Researcher: This site on the Bet v I/Major latex protein domain-containing protein from Trapa incisa mixes aromatic and aliphatic side chains with lysines and acidic loops. How does a helical minibinder cover the greasy parts while satisfying the polar ones?

Target: MGIVVKDMEITSTVSPARMFQAFVLESDHIFPKVHPHAFKCIELVEGDGGVGSIKKITFAEEHIKHAKHRIDLLDKEKFVYHYTWIEGDALMKVFEKISYEIKFEAHHHGSVCKVTTKFFVIGDVNLDEEKLEAGKEKFIGLFRAVEAHVLAN

Starting binder: GKAETDRQFREADATAARVERLEAQLAASSSRRERRRIRRQIRAARQKLGQQRLVLVEKFQNGED

Predicted structure:
């Protein structure tokens, strides 16, 4: 089993605390609101929202069933959030799991969001750099939508 | 859109099915040369599947079709 690591950063004029609140703590209602064509709903299906809790993501695409994420770390003081995609048809035969490590830090008069993605792959699979870069652009799109929501509210 | 996403799912599922068939062939094979050939085919098919699944994972995680 191998691990493919992807890192990215994105800056915002919004403070770390406000971005963490919206992107992590309130994502269950903000993501479906700002990206309704992608997220139908996000539900806590196990636990109280802390470490070990499981969230079920139901996608707007009808033939895509769902994903389940386990919360691995939630630090509201340091603005750190780790979670793992543990279930979903997209993982089968290739990915054991996919983990995400997200941290918001102060940066100039706003914040920087640092994201590490770890793809736990079966066998010697290498992931195409062009496709990994395309995924970063998709993340930026969601991030900017959440940022705009924060600035408008 | 929906049609492209449907096609991407079908193509990934077909590749996954090929991986499964190759794994069954490997389990049934006793020839050293044949097993080496099948392992190379599994690696290639799984590599293709990885690219296909990555596209879908990034759609699901970040909300684009």
């Amino acid at each position: 089993m191998g691990i493919v690591v992807k890192d990215m950063e994105i800056t915002s004029t919004v403070s770390p605390a406000r971005m963490f609140q919206a992107f992590v703590l309130e994502s269950d209602h903000i993501f479906p609101k700002v990206h309704p064509h992608a997220f139908k709903c996000i539900e806590l299906v196990e636990g109280d929202g802390g470490v070990g809790s499981i969230k079920k993501i139901t996608f707007a695409e009808e033939h895509i069933k769902h994903a389940k994420h386990r919360i691995d770390l939630l630090d509201k003081e340091k603005f750190v959030y780790h979670y793992t995609w543990i279930e979903g048809d997209a993982l089968m035969k290739v990915f054991e799991k996919i983990s995400y490590e997200i941290k918001f830090e102060a940066h100039h008069h706003g914040s920087v969001c640092k994201v590490t993605t770890k793809f736990f792959v079966i066998g010697d699979v290498n992931l195409d750099e062009e496709k990994l870069e395309a995924g970063k652009e998709k993340f930026i799109g969601l991030f900017r939508a959440v940022e705009a929501h924060v600035l408008a509210n | 859109g929906k049609a492209e996403t449907d096609r991407q799912f079908r193509e990934a599922d077909a590749t996954a099915a090929r991986v499964e068939r190759l794994e069954a062939q490997l389990a049934a094979s006793s020839s050293r040369r044949e097993r080496r050939r099948i392992r190379r085919q599994i690696r290639a098919a799984r590599q293709k599947l990885g690219q296909q699944r990555l596209v879908l994972v990034e759609k699901f995680q970040n909300g684009e079709d």

Modeller: Mostly through its second helix. Every structure and outcome here is predicted by computation, not measured.

Researcher: The binder's Leu54, on that helix, rests against the target's Phe119, Leu127, Lys131 and Leu132. True or false: Leu54Gln strengthens predicted binding.

Modeller: False; it gets far weaker, with no reliable pose. A polar amide probably suits this oily pocket poorly.

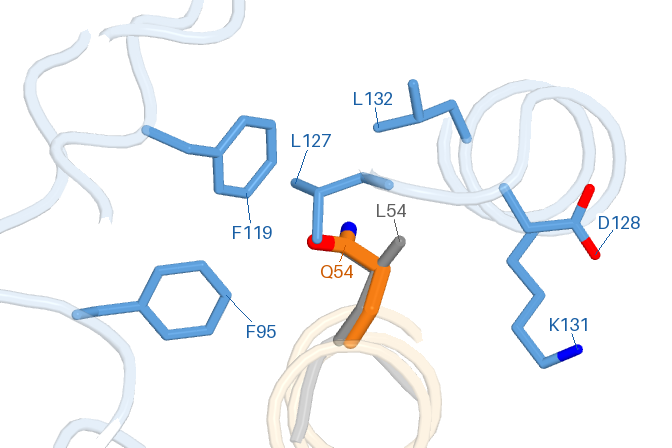
Leu54Gln overlaid on the parent pose near target Phe119, Leu127 and Leu132, with the old side chain gray, the new orange and target residues blue. In every panel, a dashed line is a polar contact in that particular model; a bond that most other predictions lack is treated as absent in the text.

Researcher: Asn62, in the binder's tail, hydrogen-bonds to the target's Gly135 backbone and touches Lys138 and Phe139. What does Asn62Phe do to the complex's predicted strength?

Modeller: It strengthens it, and Phe62 joins the parent sequence, the best design so far. The ring adds target Leu142 to Lys138 and Phe139, and its backbone bonds to His35. Extra nonpolar contact may help.

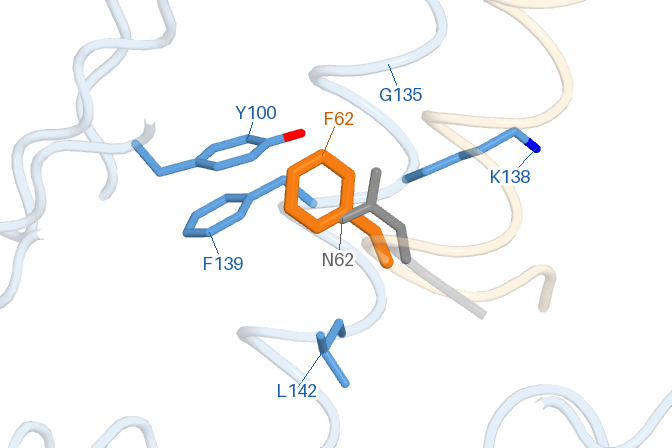
Asn62Phe beside target Lys138, Phe139 and Leu142.

Researcher: Binder Gln47 touches target Val125 and bonds to the Asn126 backbone. Does Gln47Asn strengthen the modelled hold?

Modeller: No, it stays roughly level, so the parent stands. The shorter amide loses Val125 but keeps the hydrogen bond, apparently the more useful contact.

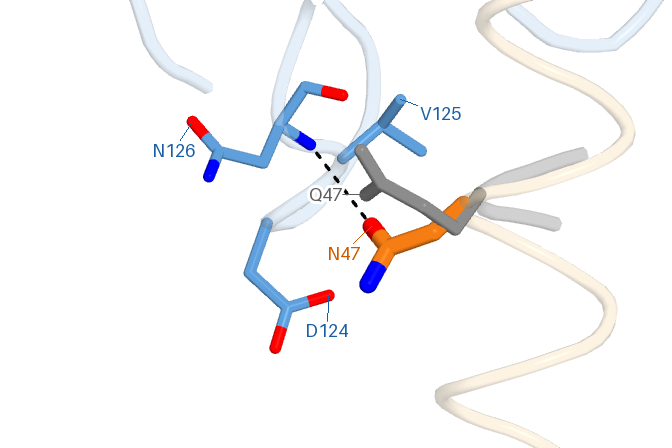
Gln47Asn beside target Val125 and Asn126.

Researcher: Binder Leu54 fills its pocket, which now includes target Phe95, and binder Phe60 touches target Phe59 and Glu61. With Leu54Asp and Phe60Leu, would the complex be more or less stable?

Modeller: Far less stable in the prediction, and no dependable pose emerges. Burying a carboxylate is a likely cost, though the two changes cannot be separated.

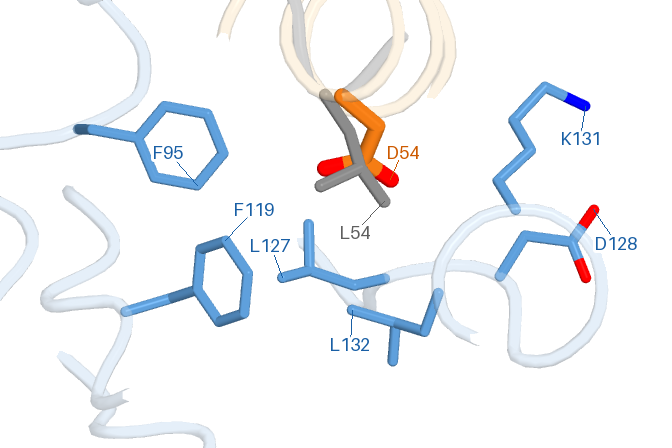
Leu54Asp overlaid on the parent pose near target Phe95, Phe119 and Leu127.

Researcher: Phe9, on the binder's first helix, lies against target Lys65 and Asp89. True or false: Phe9Ile with Leu54Ala, in that same pocket, improves predicted binding.

Modeller: False; it weakens. Ile9 shifts to target His63 and Ile64, while Ala54 reaches only Phe119 and Leu127. An underfilled pocket is plausible, but either change could contribute.

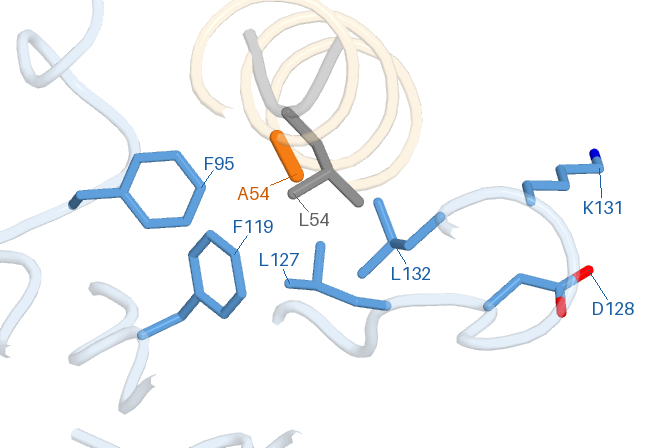
Leu54Ala amid target Phe95, Phe119, Leu127 and Leu132.

Researcher: Binder Val55 touches target Lys131, and binder Gln61 bonds to Tyr83 and leans on Tyr100. What do Val55Trp and Gln61Arg do to predicted strength?

Modeller: They weaken it greatly. Trp55 finds no lasting contact, although Arg61 bonds to target Tyr83 and Thr117. Bulk at either position, or a charge among aromatics, may outweigh those bonds.

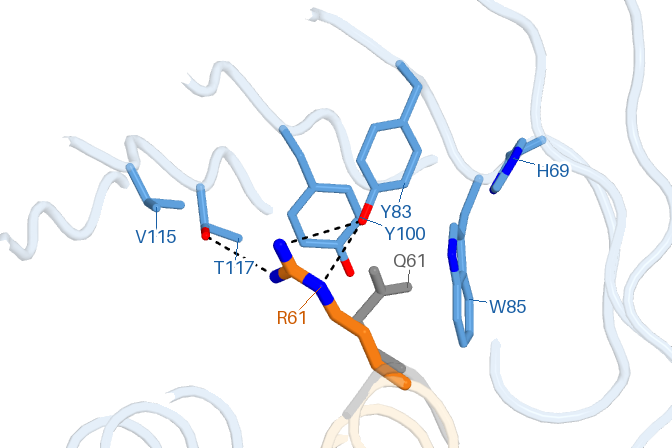
Gln61Arg near target Tyr83, Tyr100 and Thr117.

Researcher: Binder Gln51 bonds to the target's Asn126 and Asp128 backbones and touches Leu127 and Lys131. Does Gln51Asn tighten the modelled grip?

Modeller: No, it loosens it. Asn51 keeps the same partners, so local contacts do not explain the loss, though some first-helix contacts shift.

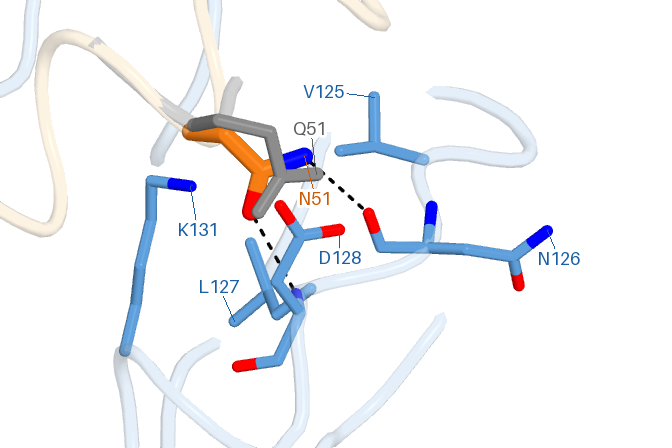
Gln51Asn beside target Asn126, Leu127, Asp128 and Lys131.

Researcher: If Gln61Leu replaced the binder amide that meets target Tyr83 and Tyr100, would predicted stability rise or fall?

Modeller: It falls sharply. Leu61 leaves both tyrosines for target Trp85, and first-helix contacts rearrange. Its branched shape may fit badly despite the aromatic surroundings.

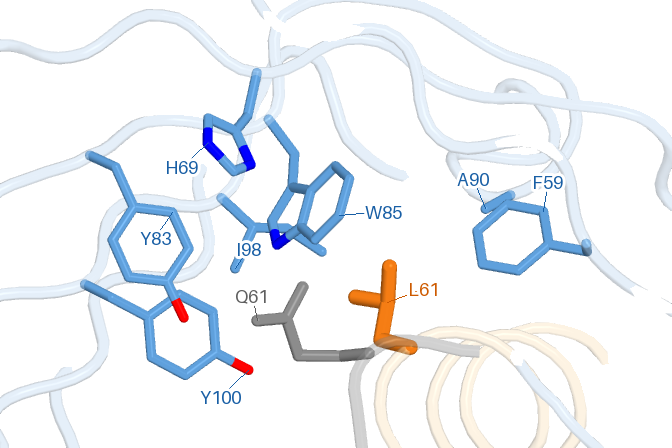
Gln61Leu among target Tyr83, Trp85 and Tyr100.

Researcher: Both binder Gln47 and Gln51 bond to the backbone of the target's Asn126 loop. True or false: Gln47Asn and Gln51Asn together strengthen predicted binding.

Modeller: False; it is essentially unchanged, and the parent stays. The backbone bonds survive, and Asn51 adds another to target Asp128. Since Gln51Asn alone is unfavorable, its effect seems to depend on its neighbor.

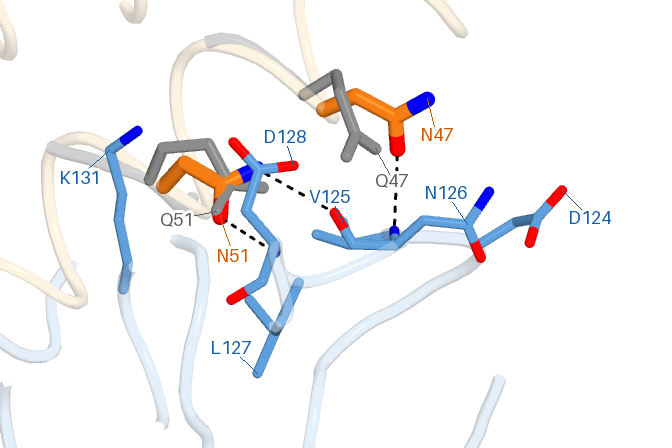
Gln47Asn and Gln51Asn along target Asn126, Leu127 and Asp128.

Researcher: Binder Glu58 bonds to the target's Gly135 backbone, and Phe62 covers Lys138, Phe139 and Leu142. What do Glu58Leu and Phe62Asp do to the modelled complex?

Modeller: Nothing notable, so neither is kept. Leu58 touches target Lys131 and Gly135, while Asp62 retains Lys138 and the His35 backbone bond. The changes may offset each other, but the ring is evidently not indispensable.

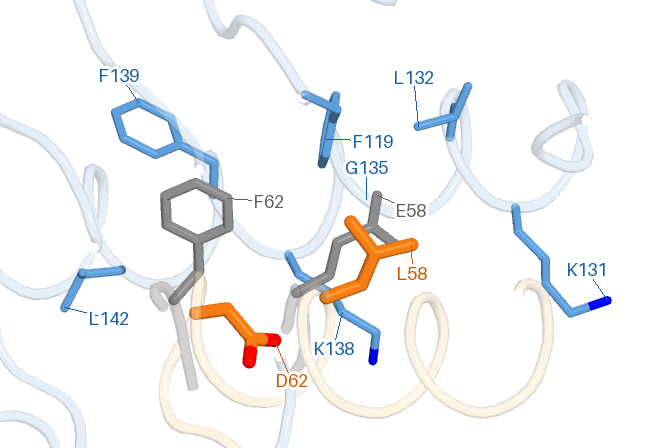
Glu58Leu and Phe62Asp near target Lys131, Gly135 and Lys138.

Researcher: Binder Gln47 still meets target Val125 and Asn126, and Gln61 the two tyrosines. Does Gln47Asn with Gln61Ala strengthen the predicted hold?

Modeller: Yes, and both enter the parent sequence. Asn47 keeps its bond, while Ala61 merely grazes target Phe39, Trp85, Tyr100 and Leu142. Gln47Asn alone is neutral, so alanine probably drives the gain. The Tyr83 bond looks dispensable, and a small residue may relieve crowding that leucine or arginine would not.

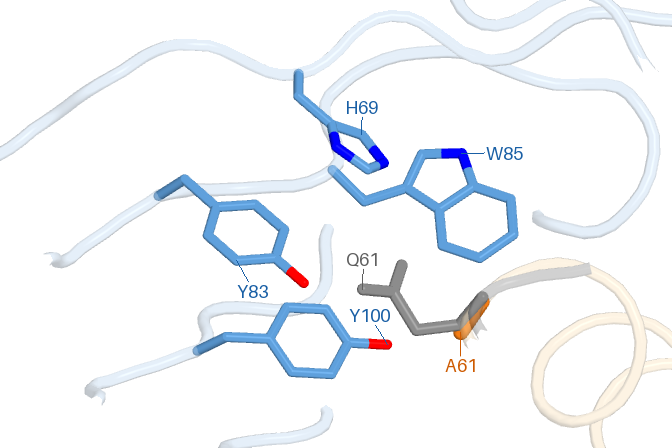
Gln61Ala near target Tyr83, Trp85 and Tyr100.

Researcher: Binder Asn47 bonds to the target's Asn126 backbone. Would Asn47Arg make the complex more or less stable?

Modeller: Less stable, by prediction. Arg47 makes no consistent contact, suggesting that this loop prefers an amide to a long, charged chain.

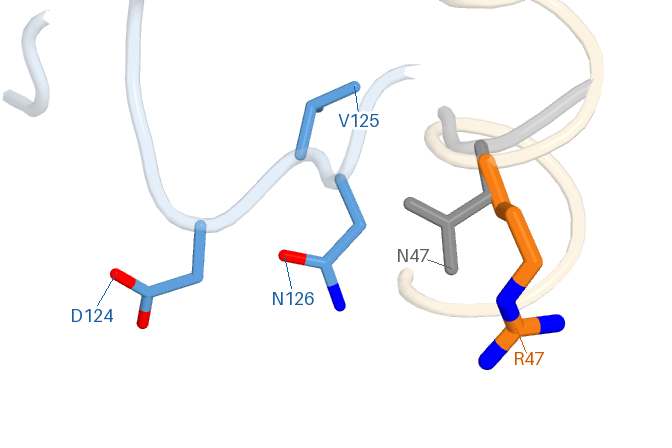
Asn47Arg near target Asp124, Val125 and Asn126.

Researcher: Binder Phe62 now touches target Tyr100 as well as Lys138, Phe139 and Leu142, and binder Glu64 sits near the like-charged target Glu61. True or false: Phe62Met with Glu64Asp improves predicted binding.

Modeller: False; it declines. Asp64 forms a salt bridge with target Lys138, but Met62 loses Leu142. Poorer packing might outweigh the bridge, though neither change is isolated.

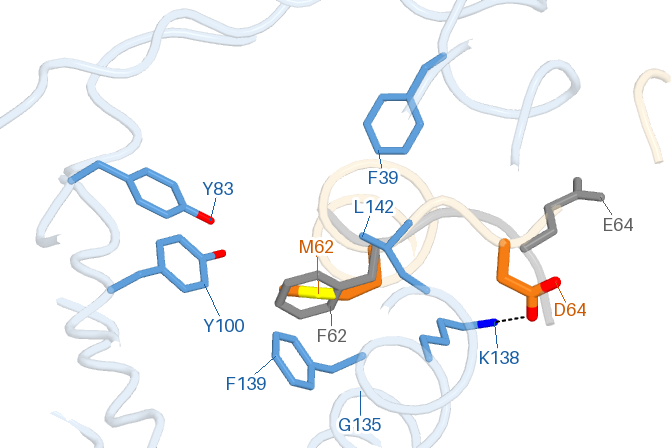
Phe62Met and Glu64Asp near target Tyr100, Lys138, Phe139 and Leu142.

Researcher: Binder Glu58 still touches target Gly135 and bonds to its backbone. What does Glu58Asn do to predicted strength?

Modeller: It raises it, and Asn58 is carried forward. Its bond moves to the target's Lys131 backbone, while binder Leu56 gains Ala90 and Glu64 pairs with Lys138. A shorter, neutral residue may sit more comfortably against this target helix.

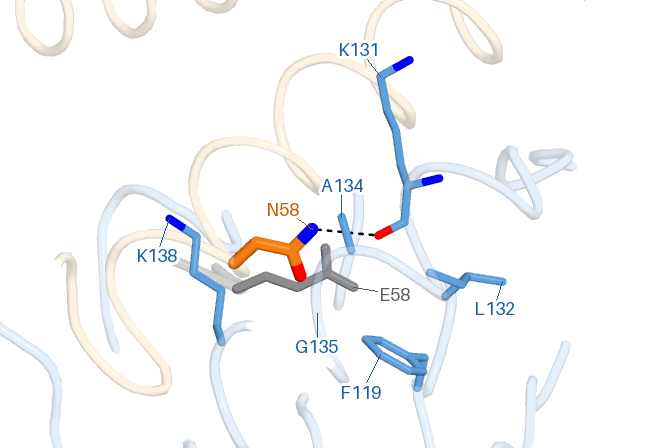
Glu58Asn beside target Lys131 and Gly135.

Researcher: Binder Asp6 lies near the like-charged target Glu62, and Phe60 rests on target Phe59. Do Asp6Arg and Phe60Ile strengthen the modelled hold?

Modeller: No, it gets much weaker. Arg6 only brushes target Glu61, Ile60 touches Phe59 and Trp85, and binder Phe9 leaves Lys65 and Asp89. Losing the ring or displacing the first helix could be responsible.

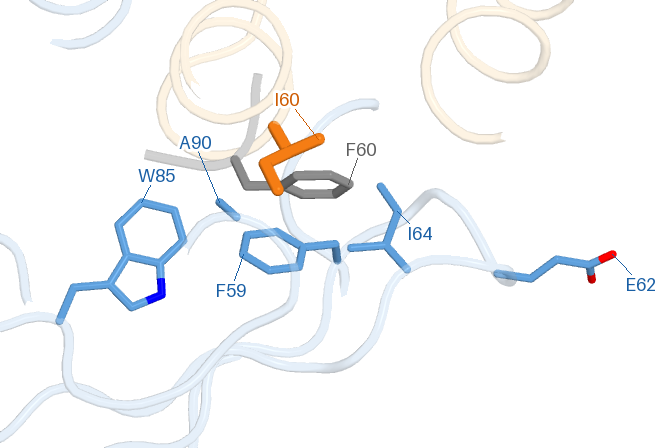
Phe60Ile beside target Phe59 and Trp85.

Researcher: Binder Gln51 bonds to the target's Asn126 and Asp128 backbones, while the terminal Asp65 has no regular partner. With Gln51Asn and Asp65Thr, would stability rise or fall?

Modeller: It is predicted to rise, and both join the parent sequence. Asn51 preserves its bonds, Thr65 touches target Lys138, and binder Asn47 settles against Asn126. The threonine may help, or the paired asparagines may; the credit is unresolved.

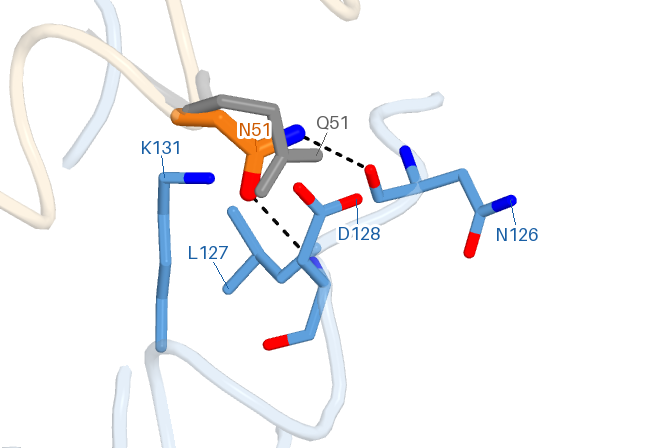
Gln51Asn beside target Asn126, Asp128 and Lys131.

Researcher: Binder Phe9 touches target Lys65 and Asp89, and binder Leu49 touches Val94. True or false: Phe9Tyr with Leu49Tyr strengthens predicted binding.

Modeller: False; it weakens. Tyr49 keeps Val94, but Tyr9 loses Asp89, and binder Glu20 and Arg53 lose links to target Lys93 and Met92. Either larger side chain might disturb this edge.

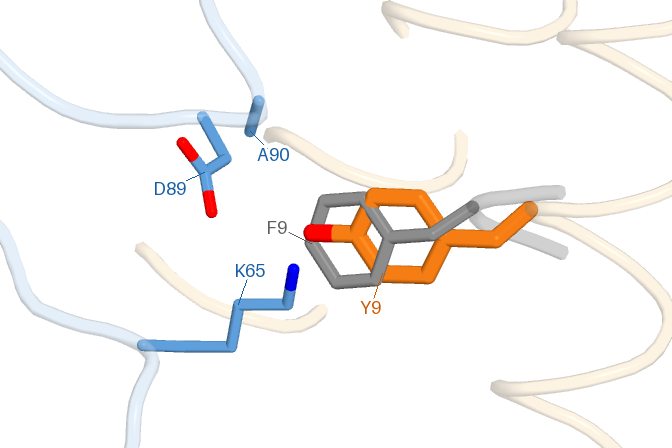
Phe9Tyr near target Lys65, Asp89 and Ala90.

Researcher: Which design comes out best overall?

Modeller: The one carrying Gln47Asn, Gln51Asn, Glu58Asn, Gln61Ala, Asn62Phe and Asp65Thr. It is predicted to bind far better than the start, with a confidently modelled interface.

Final binder: GKAETDRQFREADATAARVERLEAQLAASSSRRERRRIRRQIRAARNKLGNQRLVLVNKFAFGET

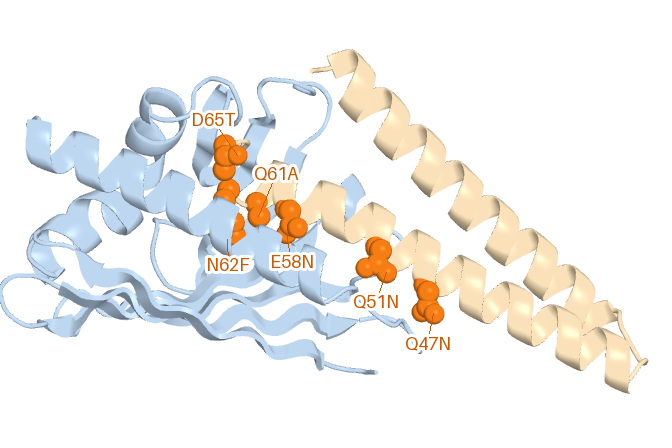
The final complex, with the target pale blue, the binder pale orange and side chains that differ from the start as orange spheres.

Researcher: So what does this target want from a binder?

Modeller: The predictions favor a nonpolar center, with binder Leu54 in the target's Phe95, Phe119, Leu127 and Leu132 pocket. Nearby, binder Val57 meets Trp85 and Ile98, though it is never varied. They favor small alanine at binder position 61, phenylalanine at 62, and neutral amides at 47, 51 and 58 to bond with target backbone, with Asn51 only alongside Asn47. Thr65 and keeping Phe9 and Phe60 are supported only by paired changes. They disfavor polar residues at binder position 54, arginine at 47, and leucine or probably arginine at 61.